# Side-chain substitutions in a minibinder against ester cyclase

A loop proline, set between a glycine and a pair of leucines, is the most distinctive residue of this site on ester cyclase from Actinomycetes. Nearby lies a threonine-rich helix. The binder is a helical protein of 63 residues. All structures here are predictions, and every change in binding is calculated from them rather than measured.

Target sequence: MKIWQRIALGAALTATVGGLTTAGAMANGKSSGSRPDGLAAAAASHWNGSAKVAANKRVVKAFMQDVLNEHNGAHATRYLTKDMQWHGGTVGTVAGRDNVTGLMTTVVTSIPDLHTEVKDIFGQGDEVVVRLVVTGTQEGPLLGIPASGRKVQWDAIDLYKLRDGKISEEWASEDFTAFLNDTGTYKAPWIQ

Starting binder: MSELEKAIEEFIKAYKEKYGEDADEDLLKAMVYAAKLIANIYGDEEAGKKYLKFFYDKFVKKR

Folding the sequences together gives this model.
């Protein structure tokens, strides 16, 4: 079963369960008026939920800032598990930390002023979803598209899965029709 | 040895010759991985060599 077929089936099944969370306990824990022991216990009880989610969000933000916004493609290896899987839709799957590090290096070298602006970031369980806008100037070849020298901008929603504080899998849903239009490669029928 | 492997060896030599002890070993490894990845994705060693030429022009020739 190809990964794309699995992803489509998963979306149809709505496999995301409403967050199991001690969020109610967290809110009440802060307001409990309990002794310092009670505050420490409330904070500890949230580790497998909100604390882990917060830590995972920080890893994804650090990856985006260091690797993408500061153009340190080679640093990607520091954020990824050895068995990393990157799924780019019709671009295909890039397997392995070294290969994904190579991919990130091509991206930030071809668009040396690449900037990712986080619009929303959500986390649940081992997953983090980022909604972002990507901007830059395509100075080098990228994904088979010759260097255009043009400014580009596209929206993305990227889903990250983490394991032990590192990114183990990513589904990159990128609006490449905007990129293709901006570079003069292809104009989708809905683009005026 | 393939044509891509030969080009990679020449690129590594040229990069290290330019930067000496200032060579960024992580970046060098990542560029080599990128060239191999691109050749594999397109099933074409020339695609990998083209990316390696781009890296050479950007990091060795101009810098």
């Amino acid at each position: 079963m190809k990964i794309w077929q699995r992803i489509a089936l998963g979306a149809a099944l709505t496999a995301t369960v409403g967050g199991l969370t001690t969020a109610g306990a967290m809110a009440n824990g802060k307001s409990s008026g309990s002794r310092p022991d009670g505050l420490a216990a409330a904070a500890a009880s949230h580790w497998n939920g909100s604390a882990k989610v917060a830590a995972n969000k920080r890893v994804v933000k650090a990856f985006m800032q260091d690797v993408l916004n500061e153009h340190n493609g080679a640093h990607a290896t520091r954020y990824l598990t050895k068995d990393m899987q990157w799924h780019g839709g019709t671009v295909g799957t890039v397997a392995g930390r070294d290969n994904v590090t190579g991919l990130m290096t091509t991206v930030v070298t071809s668009i040396p002023d690449l900037h990712t602006e986080v619009k929303d970031i959500f986390g649940q369980g081992d997953e983090v979803v980022v909604r972002l806008v990507v901007t830059g100037t395509q100075e080098g070849p990228l994904l088979g598209i010759p260097a255009s020298g043009r400014k580009v901008q596209w929206d993305a929603i990227d889903l990250y899965k983490l394991r032990d504080g590192k990114i183990s899998e990513e589904w990159a849903s990128e609006d490449f029709t905007a990129f293709l239009n901006d570079t003069g490669t292809y104009k989708a029928p809905w683009i005026q | 040895m393939s044509e891509l492997e030969k080009a990679i060896e020449e690129f590594i030599k040229a990069y290290k010759e330019k930067y000496g002890e200032d060579a960024d070993e992580d970046l060098l490894k990542a560029m080599v991985y990128a060239a191999k990845l691109i050749a594999n994705i397109y099933g074409d060693e020339e695609a990998g060599k083209k990316y390696l030429k781009f890296f050479y022009d950007k990091f060795v020739k101009k810098r």

Each mutant is made from, and compared with, the reference: the best design so far, initially the starting binder. Substitutions are always in the binder.

## A30V and F54E

In binder helix 2, A30 rests against the target's A74 and T105. In helix 3, F54 covers target T109, S110, G140 and P141. What happens when they become valine and glutamate?

Predicted affinity falls, and the reference stays. The mutant has no reliable docked position. Valine may crowd a close contact, or glutamate may be a poor partner for the proline ring; either could be responsible.

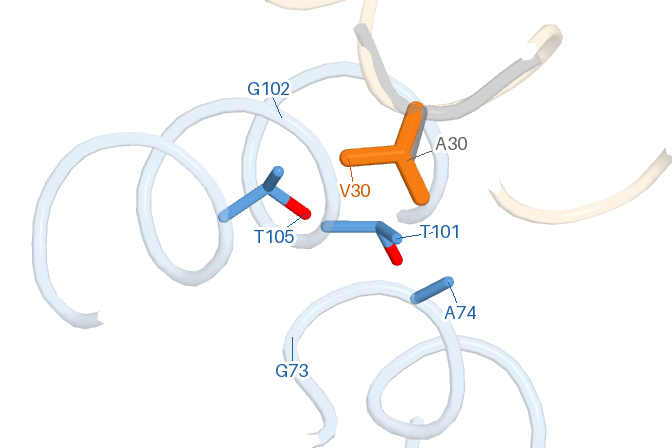
A30V is laid onto the earlier pose near target A74 and T105, with the old side chain gray, the new one orange and target residues blue. In every panel, a dashed line is a polar contact in that particular model; only those that persist from model to model count as bonds in the text.

## Y42F and Y51Q

Binder Y42 lies against target L143 and G144, hydrogen-bonding to the G144 backbone. Y51 contacts target T106 and P141 and hydrogen-bonds to the backbone of P141, L142 and L143. How do phenylalanine and glutamine compare?

Predicted binding is improved, and both substitutions enter the reference. F42 keeps the packing without the hydrogen bond, while Q51 only grazes T106 and P141. The contacts do not explain the gain, though the tyrosines' hydrogen bonds appear dispensable.

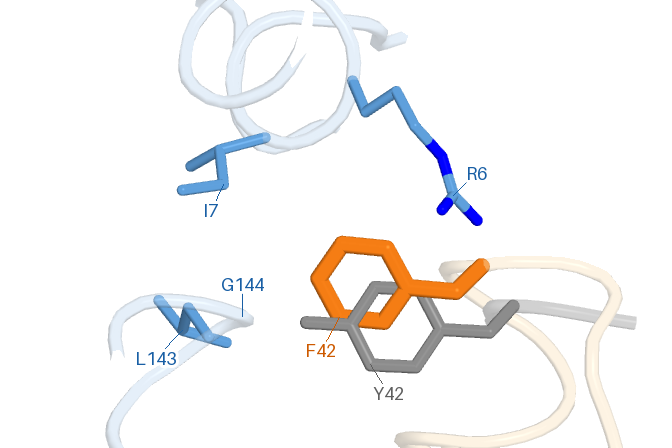
Y42F is shown with target R6, I7, L143 and G144.

## I38L and F42Y

Binder I38, in helix 2, brushes target L143, and F42 sits against L143 and G144. What follows from shifting a branch in one and restoring the other's hydroxyl?

Predicted affinity decreases sharply, so neither is kept. The calculation finds no dependable arrangement for the complex. Small changes beside L143 seem to matter, but their effects cannot be separated here.

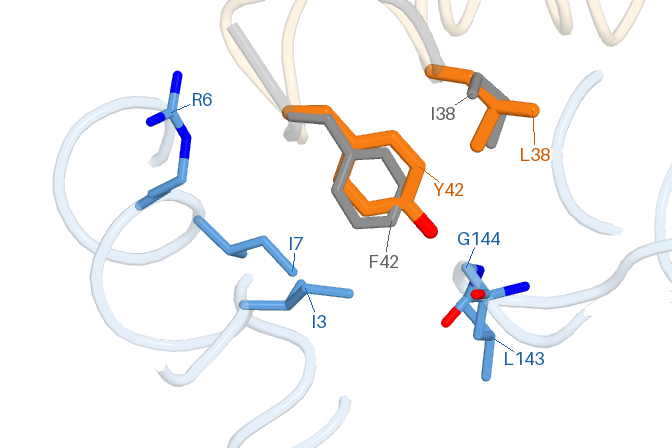
F42Y and I38L appear with target R6, I7, L143 and G144.

## L27F, A34V and Q51A

Binder L27 lightly touches target A74 and T105, A34 sits on G102, and Q51 skims T106 and P141. How does a mutant fare with the first two enlarged and the third trimmed?

It is a far poorer predicted binder and is set aside. Its placement on the target is uncertain. One possible cause is valine at 34: facing a glycine, it may run into the target's backbone.

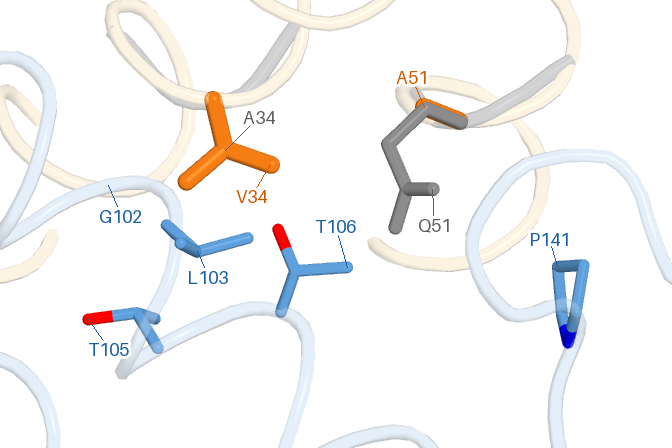
A34V and Q51A are laid onto the earlier pose beside target G102, T106 and P141.

## A30V, L37F and F54Y

Binder A30 meets target A74 and T105, L37 nestles against V94, N99 and L103, and F54 spans T109, S110, G140 and P141. What does a larger side chain at each position do?

The calculation strongly disfavors this mutant, leaving the reference in place. No trustworthy complex emerges. These contacts may have little spare room, although no single substitution can be blamed.

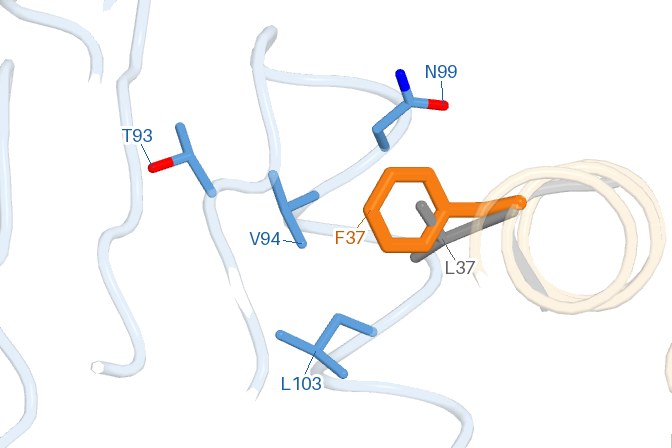
L37F is laid onto the earlier pose among target V94, N99 and L103.

## F42Y and Q51L

Binder F42 lies on target L143 and G144, and Q51 barely reaches T106 and P141. What is the effect of tyrosine and leucine here?

Predicted binding is reduced, and both are dropped. Y42 keeps the packing and hydrogen-bonds to the L143 and G144 backbone, while its own backbone bonds to target R6. L51 settles against T106. The added bonds bring no net gain, perhaps because polar groups must give up water to form them.

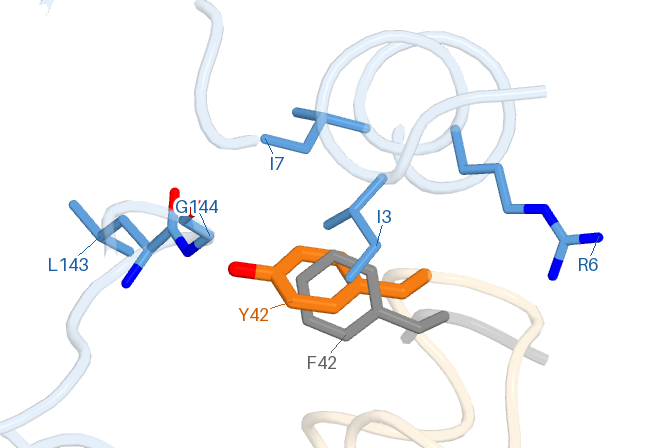
F42Y is shown beside target R6, L143 and G144.

## E21D and A34G

Binder E21 lies in a loop with no lasting target contact, and A34 presses on target G102. What comes of shortening each by a carbon?

Predicted affinity rises substantially, and the reference takes both. D21 remains out of contact, and G34 just touches G102 and T106. Binder K29 gains a salt bridge to target D98, and I38 now meets T106. Binder Y33 trades a hydrogen bond to D98 for packing against N99, which L37 leaves. Removing the methyl at 34 plausibly lets the helices sit closer, though D21 could contribute.

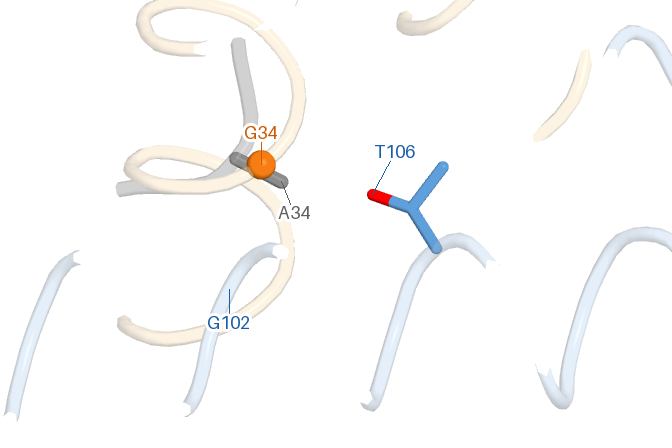
A34G is shown opposite target G102 and T106.

## Y19K and A47I

Neither Y19 in binder helix 1 nor A47 in helix 3 makes steady contact with the target. How do lysine and isoleucine affect the prediction?

This mutant is a better predicted binder and becomes the reference. The new residues also stay clear of the target, but the binder shifts, and I38 loses its firm contact with target T106. The contacts offer no explanation; an effect through the binder's own fold is possible.

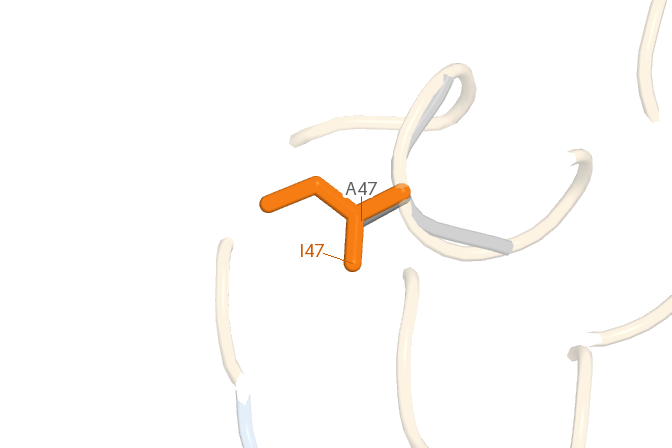
A47I is shown with no target residue close enough to be drawn.

## L27P and I38N

Binder L27 grazes target A74 and T105, while I38 grazes T106 and L143. What happens with proline and asparagine in these helix 2 positions?

Predicted affinity falls steeply, and the reference is retained. P27 brushes only A74, and N38 lightly touches T106, L143 and G144. The binder moves, K29 loses its salt bridge to target D98, and Y33 leaves N99 to hydrogen-bond with D98. Proline may distort the helix, and asparagine is probably a poor neighbor for L143.

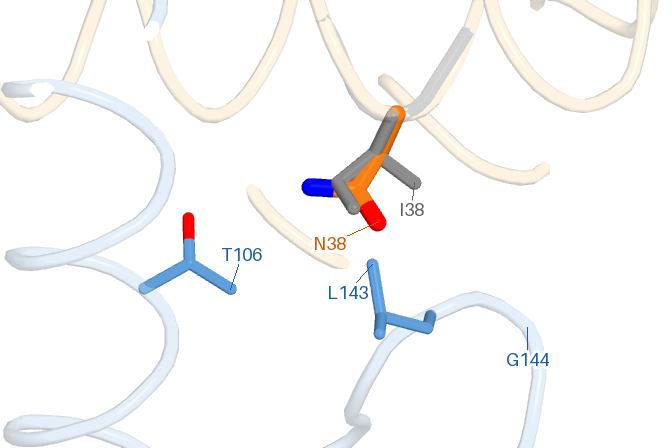
I38N appears near target T106, L143 and G144, with the old binder laid onto the new pose.

## Y33H and G34H

Binder Y33 lies against target D98 and N99, and G34 skims G102 and T106. How does a pair of histidines perform?

Predicted binding is greatly reduced, so neither carries forward. H33 contacts D98 and hydrogen-bonds to N99; H34 contacts G102, L103 and T106 and hydrogen-bonds to T106. However, the binder shifts, separating its A30 from target A74, L37 from L103, and Q51 from T106. A ring at 34 probably wedges the helices apart.

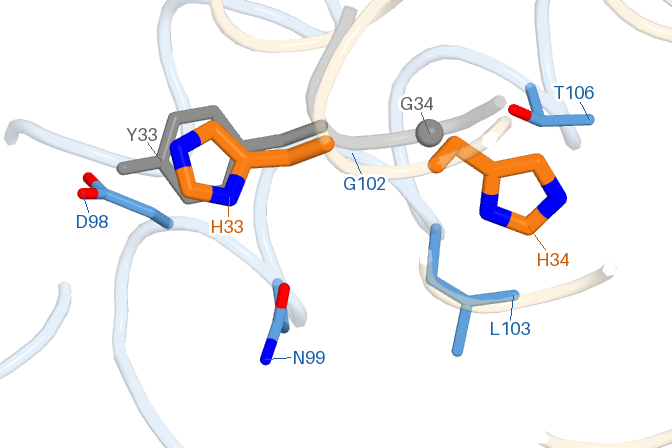
Y33H and G34H are shown with target D98, N99, G102, L103 and T106.

## Y33F and L37Y

Binder Y33 rests on target D98 and N99, and L37 on V94 and L103. What results from phenylalanine at the first position and tyrosine at the second?

The mutant is heavily disfavored by the calculation and is discarded. F33 retains only D98, and Y37 only V94, as the binder shifts and its A30 picks up target T101. A flat, polar-tipped ring may fit the V94 and L103 patch less well than leucine.

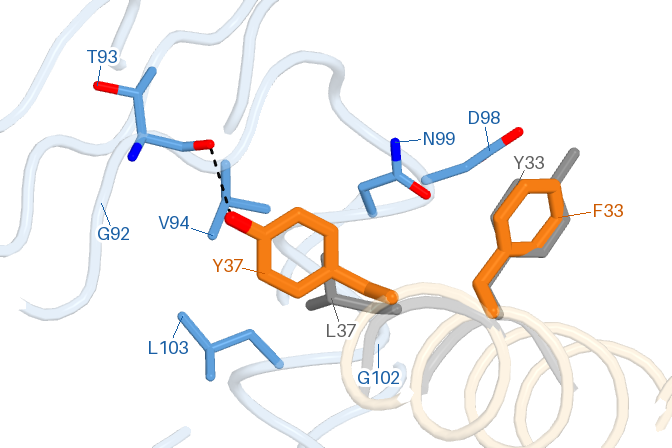
Y33F and L37Y appear with target V94, D98, N99 and L103.

## A30L, L37M and Q51D

Binder A30 abuts target A74 and T105, L37 contacts V94 and L103, and Q51 leans on T106. How do leucine, methionine and aspartate fare in their places?

Predicted affinity decreases markedly, and the reference stands. The mutant cannot be docked with confidence. Every enlargement of A30 has given this uncertainty, suggesting a tight space, although other substitutions always accompany it.

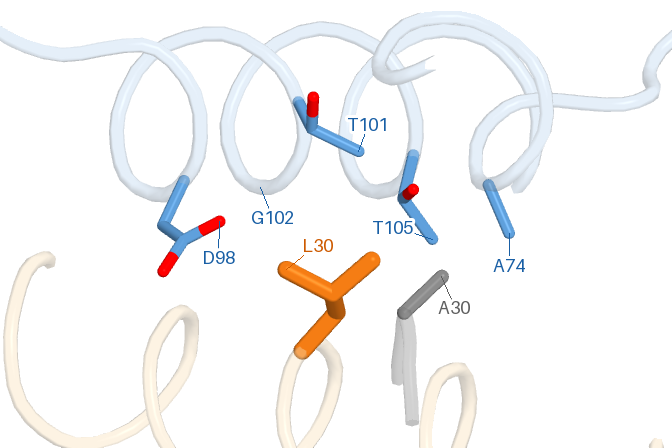
A30L is shown near target A74, T101 and T105.

## D26N, Q51R and F55L

Binder D26, in helix 2, just reaches target A74. In helix 3, Q51 contacts target T106, and F55 covers T106 and T109. What do asparagine, arginine and leucine change?

The mutant is a poorer predicted binder and is not kept. N26 still grazes A74. R51 keeps T106 and hydrogen-bonds to T109, S110 and the P141 backbone, but L55 holds only T109. The binder shifts, breaking K29's salt bridge, while Y33 exchanges N99 for a hydrogen bond to target D98. The losses may outweigh arginine's bonds.

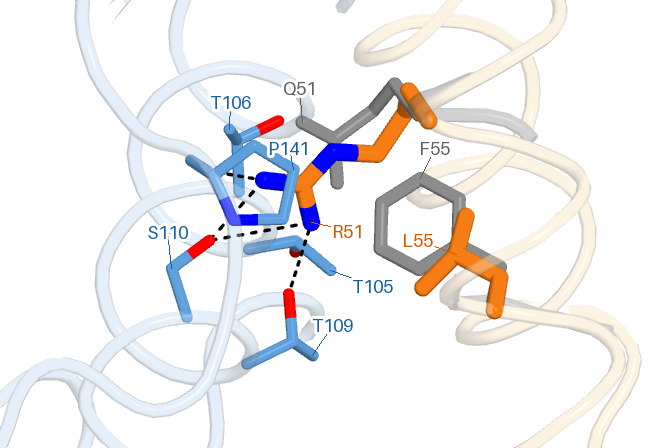
Q51R and F55L are shown with target T106, T109, S110 and P141.

## M31L, Y33A and K50E

Binder M31 brushes target T105, Y33 lies on D98 and N99, and K50 in helix 3 has no steady target partner. What follows from leucine, alanine and glutamate?

Predicted affinity increases, and all three join the reference. L31 sits firmly against T105, A33 skims D98 and G102, and E50 grazes P141. As the binder shifts, its F42 gains target R6, and Q51 hydrogen-bonds to S110 and the P141 backbone. The benefit may come from this reseating, with no substitution individually credited.

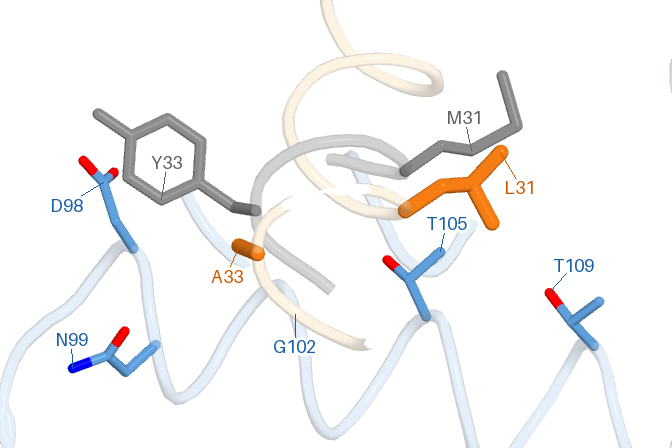
Y33A and M31L appear with target D98, G102 and T105.

## F54D and K58E

Binder F54 spreads across target T109, S110, E139, G140 and P141, while K58 lies against T109. What is the effect of making both acidic?

Predicted binding is severely reduced, and neither is adopted. No convincing docked structure remains. Aspartate likely sacrifices the ring's broad packing, and the added negative charge may repel target E139.

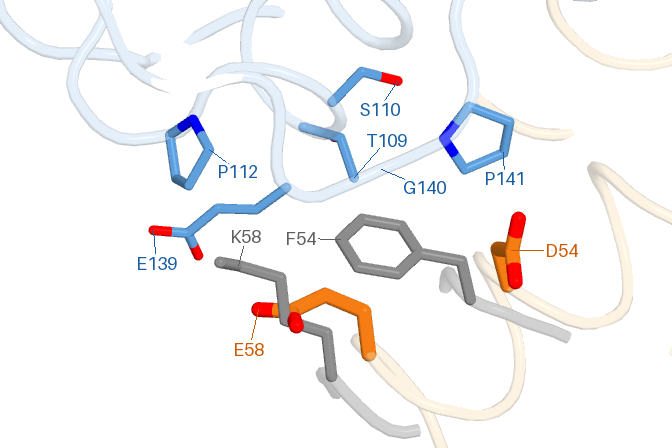
F54D and K58E are shown with target T109, E139 and P141.

## Q51E and F54L

Binder Q51 contacts target T106 and P141 and hydrogen-bonds to S110 and the P141 backbone. F54 covers target T109, S110 and E139 through P141. How do glutamate and leucine compare?

Predicted affinity falls a long way, so the reference holds. E51 loses the hydrogen bonds and only brushes its neighbors, and L54 no longer reaches E139. Binder L27 gains target A74, and I38 swaps L143 for T106. Unlike glutamine, a charged glutamate cannot donate a hydrogen bond to a backbone carbonyl, which may explain part of the loss.

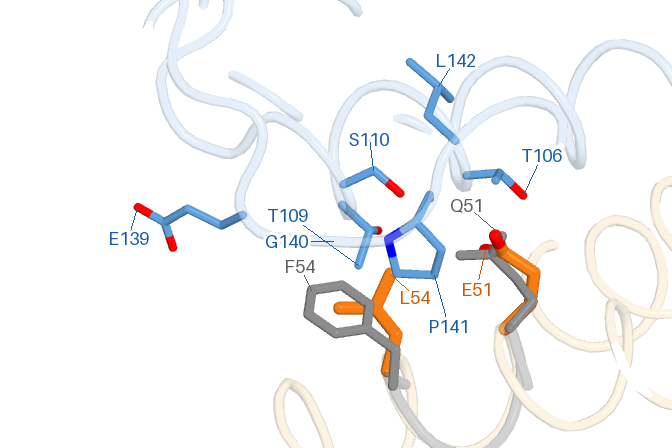
F54L and Q51E appear with target T106, S110, E139 and P141.

## The resulting design

The best design carries Y19K, E21D, M31L, Y33A, A34G, Y42F, A47I, K50E and Y51Q. Its predicted affinity is far higher than the starting binder's, and its interface is modelled with confidence.

Final binder: MSELEKAIEEFIKAYKEKKGDDADEDLLKALVAGAKLIANIFGDEEIGKEQLKFFYDKFVKKR

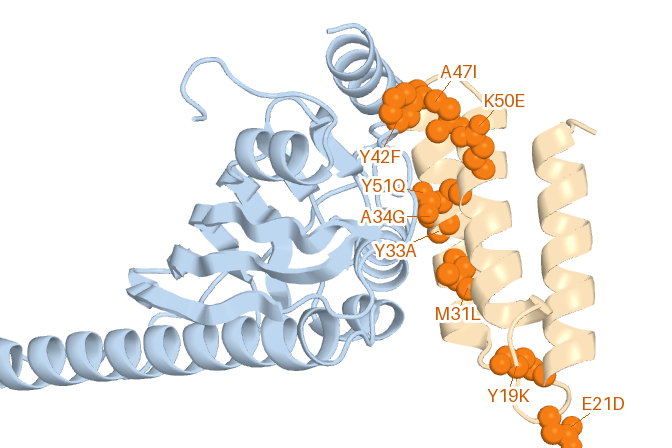
The whole final complex shows the target in pale blue, the binder in pale orange and side chains that differ from the start as orange spheres.

## What this target wants from a binder

Because substitutions always come in groups, preferences at single positions are inferences.

Along binder helix 2, the predictions favor small residues facing the target's helices: alanine at 30, alanine at 33, and glycine at 34 opposite G102. Aliphatic side chains flank them, with L31 on target T105, L37 on V94 and L103, and I38 on L143. K29 supplies a salt bridge to target D98. Farther along, N40 meets target T14, I41 contacts I7 and the G10 backbone, and phenylalanine at 42 lies against R6, I7, L143 and G144.

In helix 3, they favor a neutral amide at 51, bonding to target S110 and the P141 backbone, and phenylalanine at 54 over the proline's loop. F55, K58 and F59 gather around target T109.

The calculations disfavor mutants with bulk at 30 or 34, rings at 37, acids at 51 or 54, or proline at 27. Extra hydrogen bonds do not by themselves raise predicted affinity; a close fit across the whole site appears to matter more.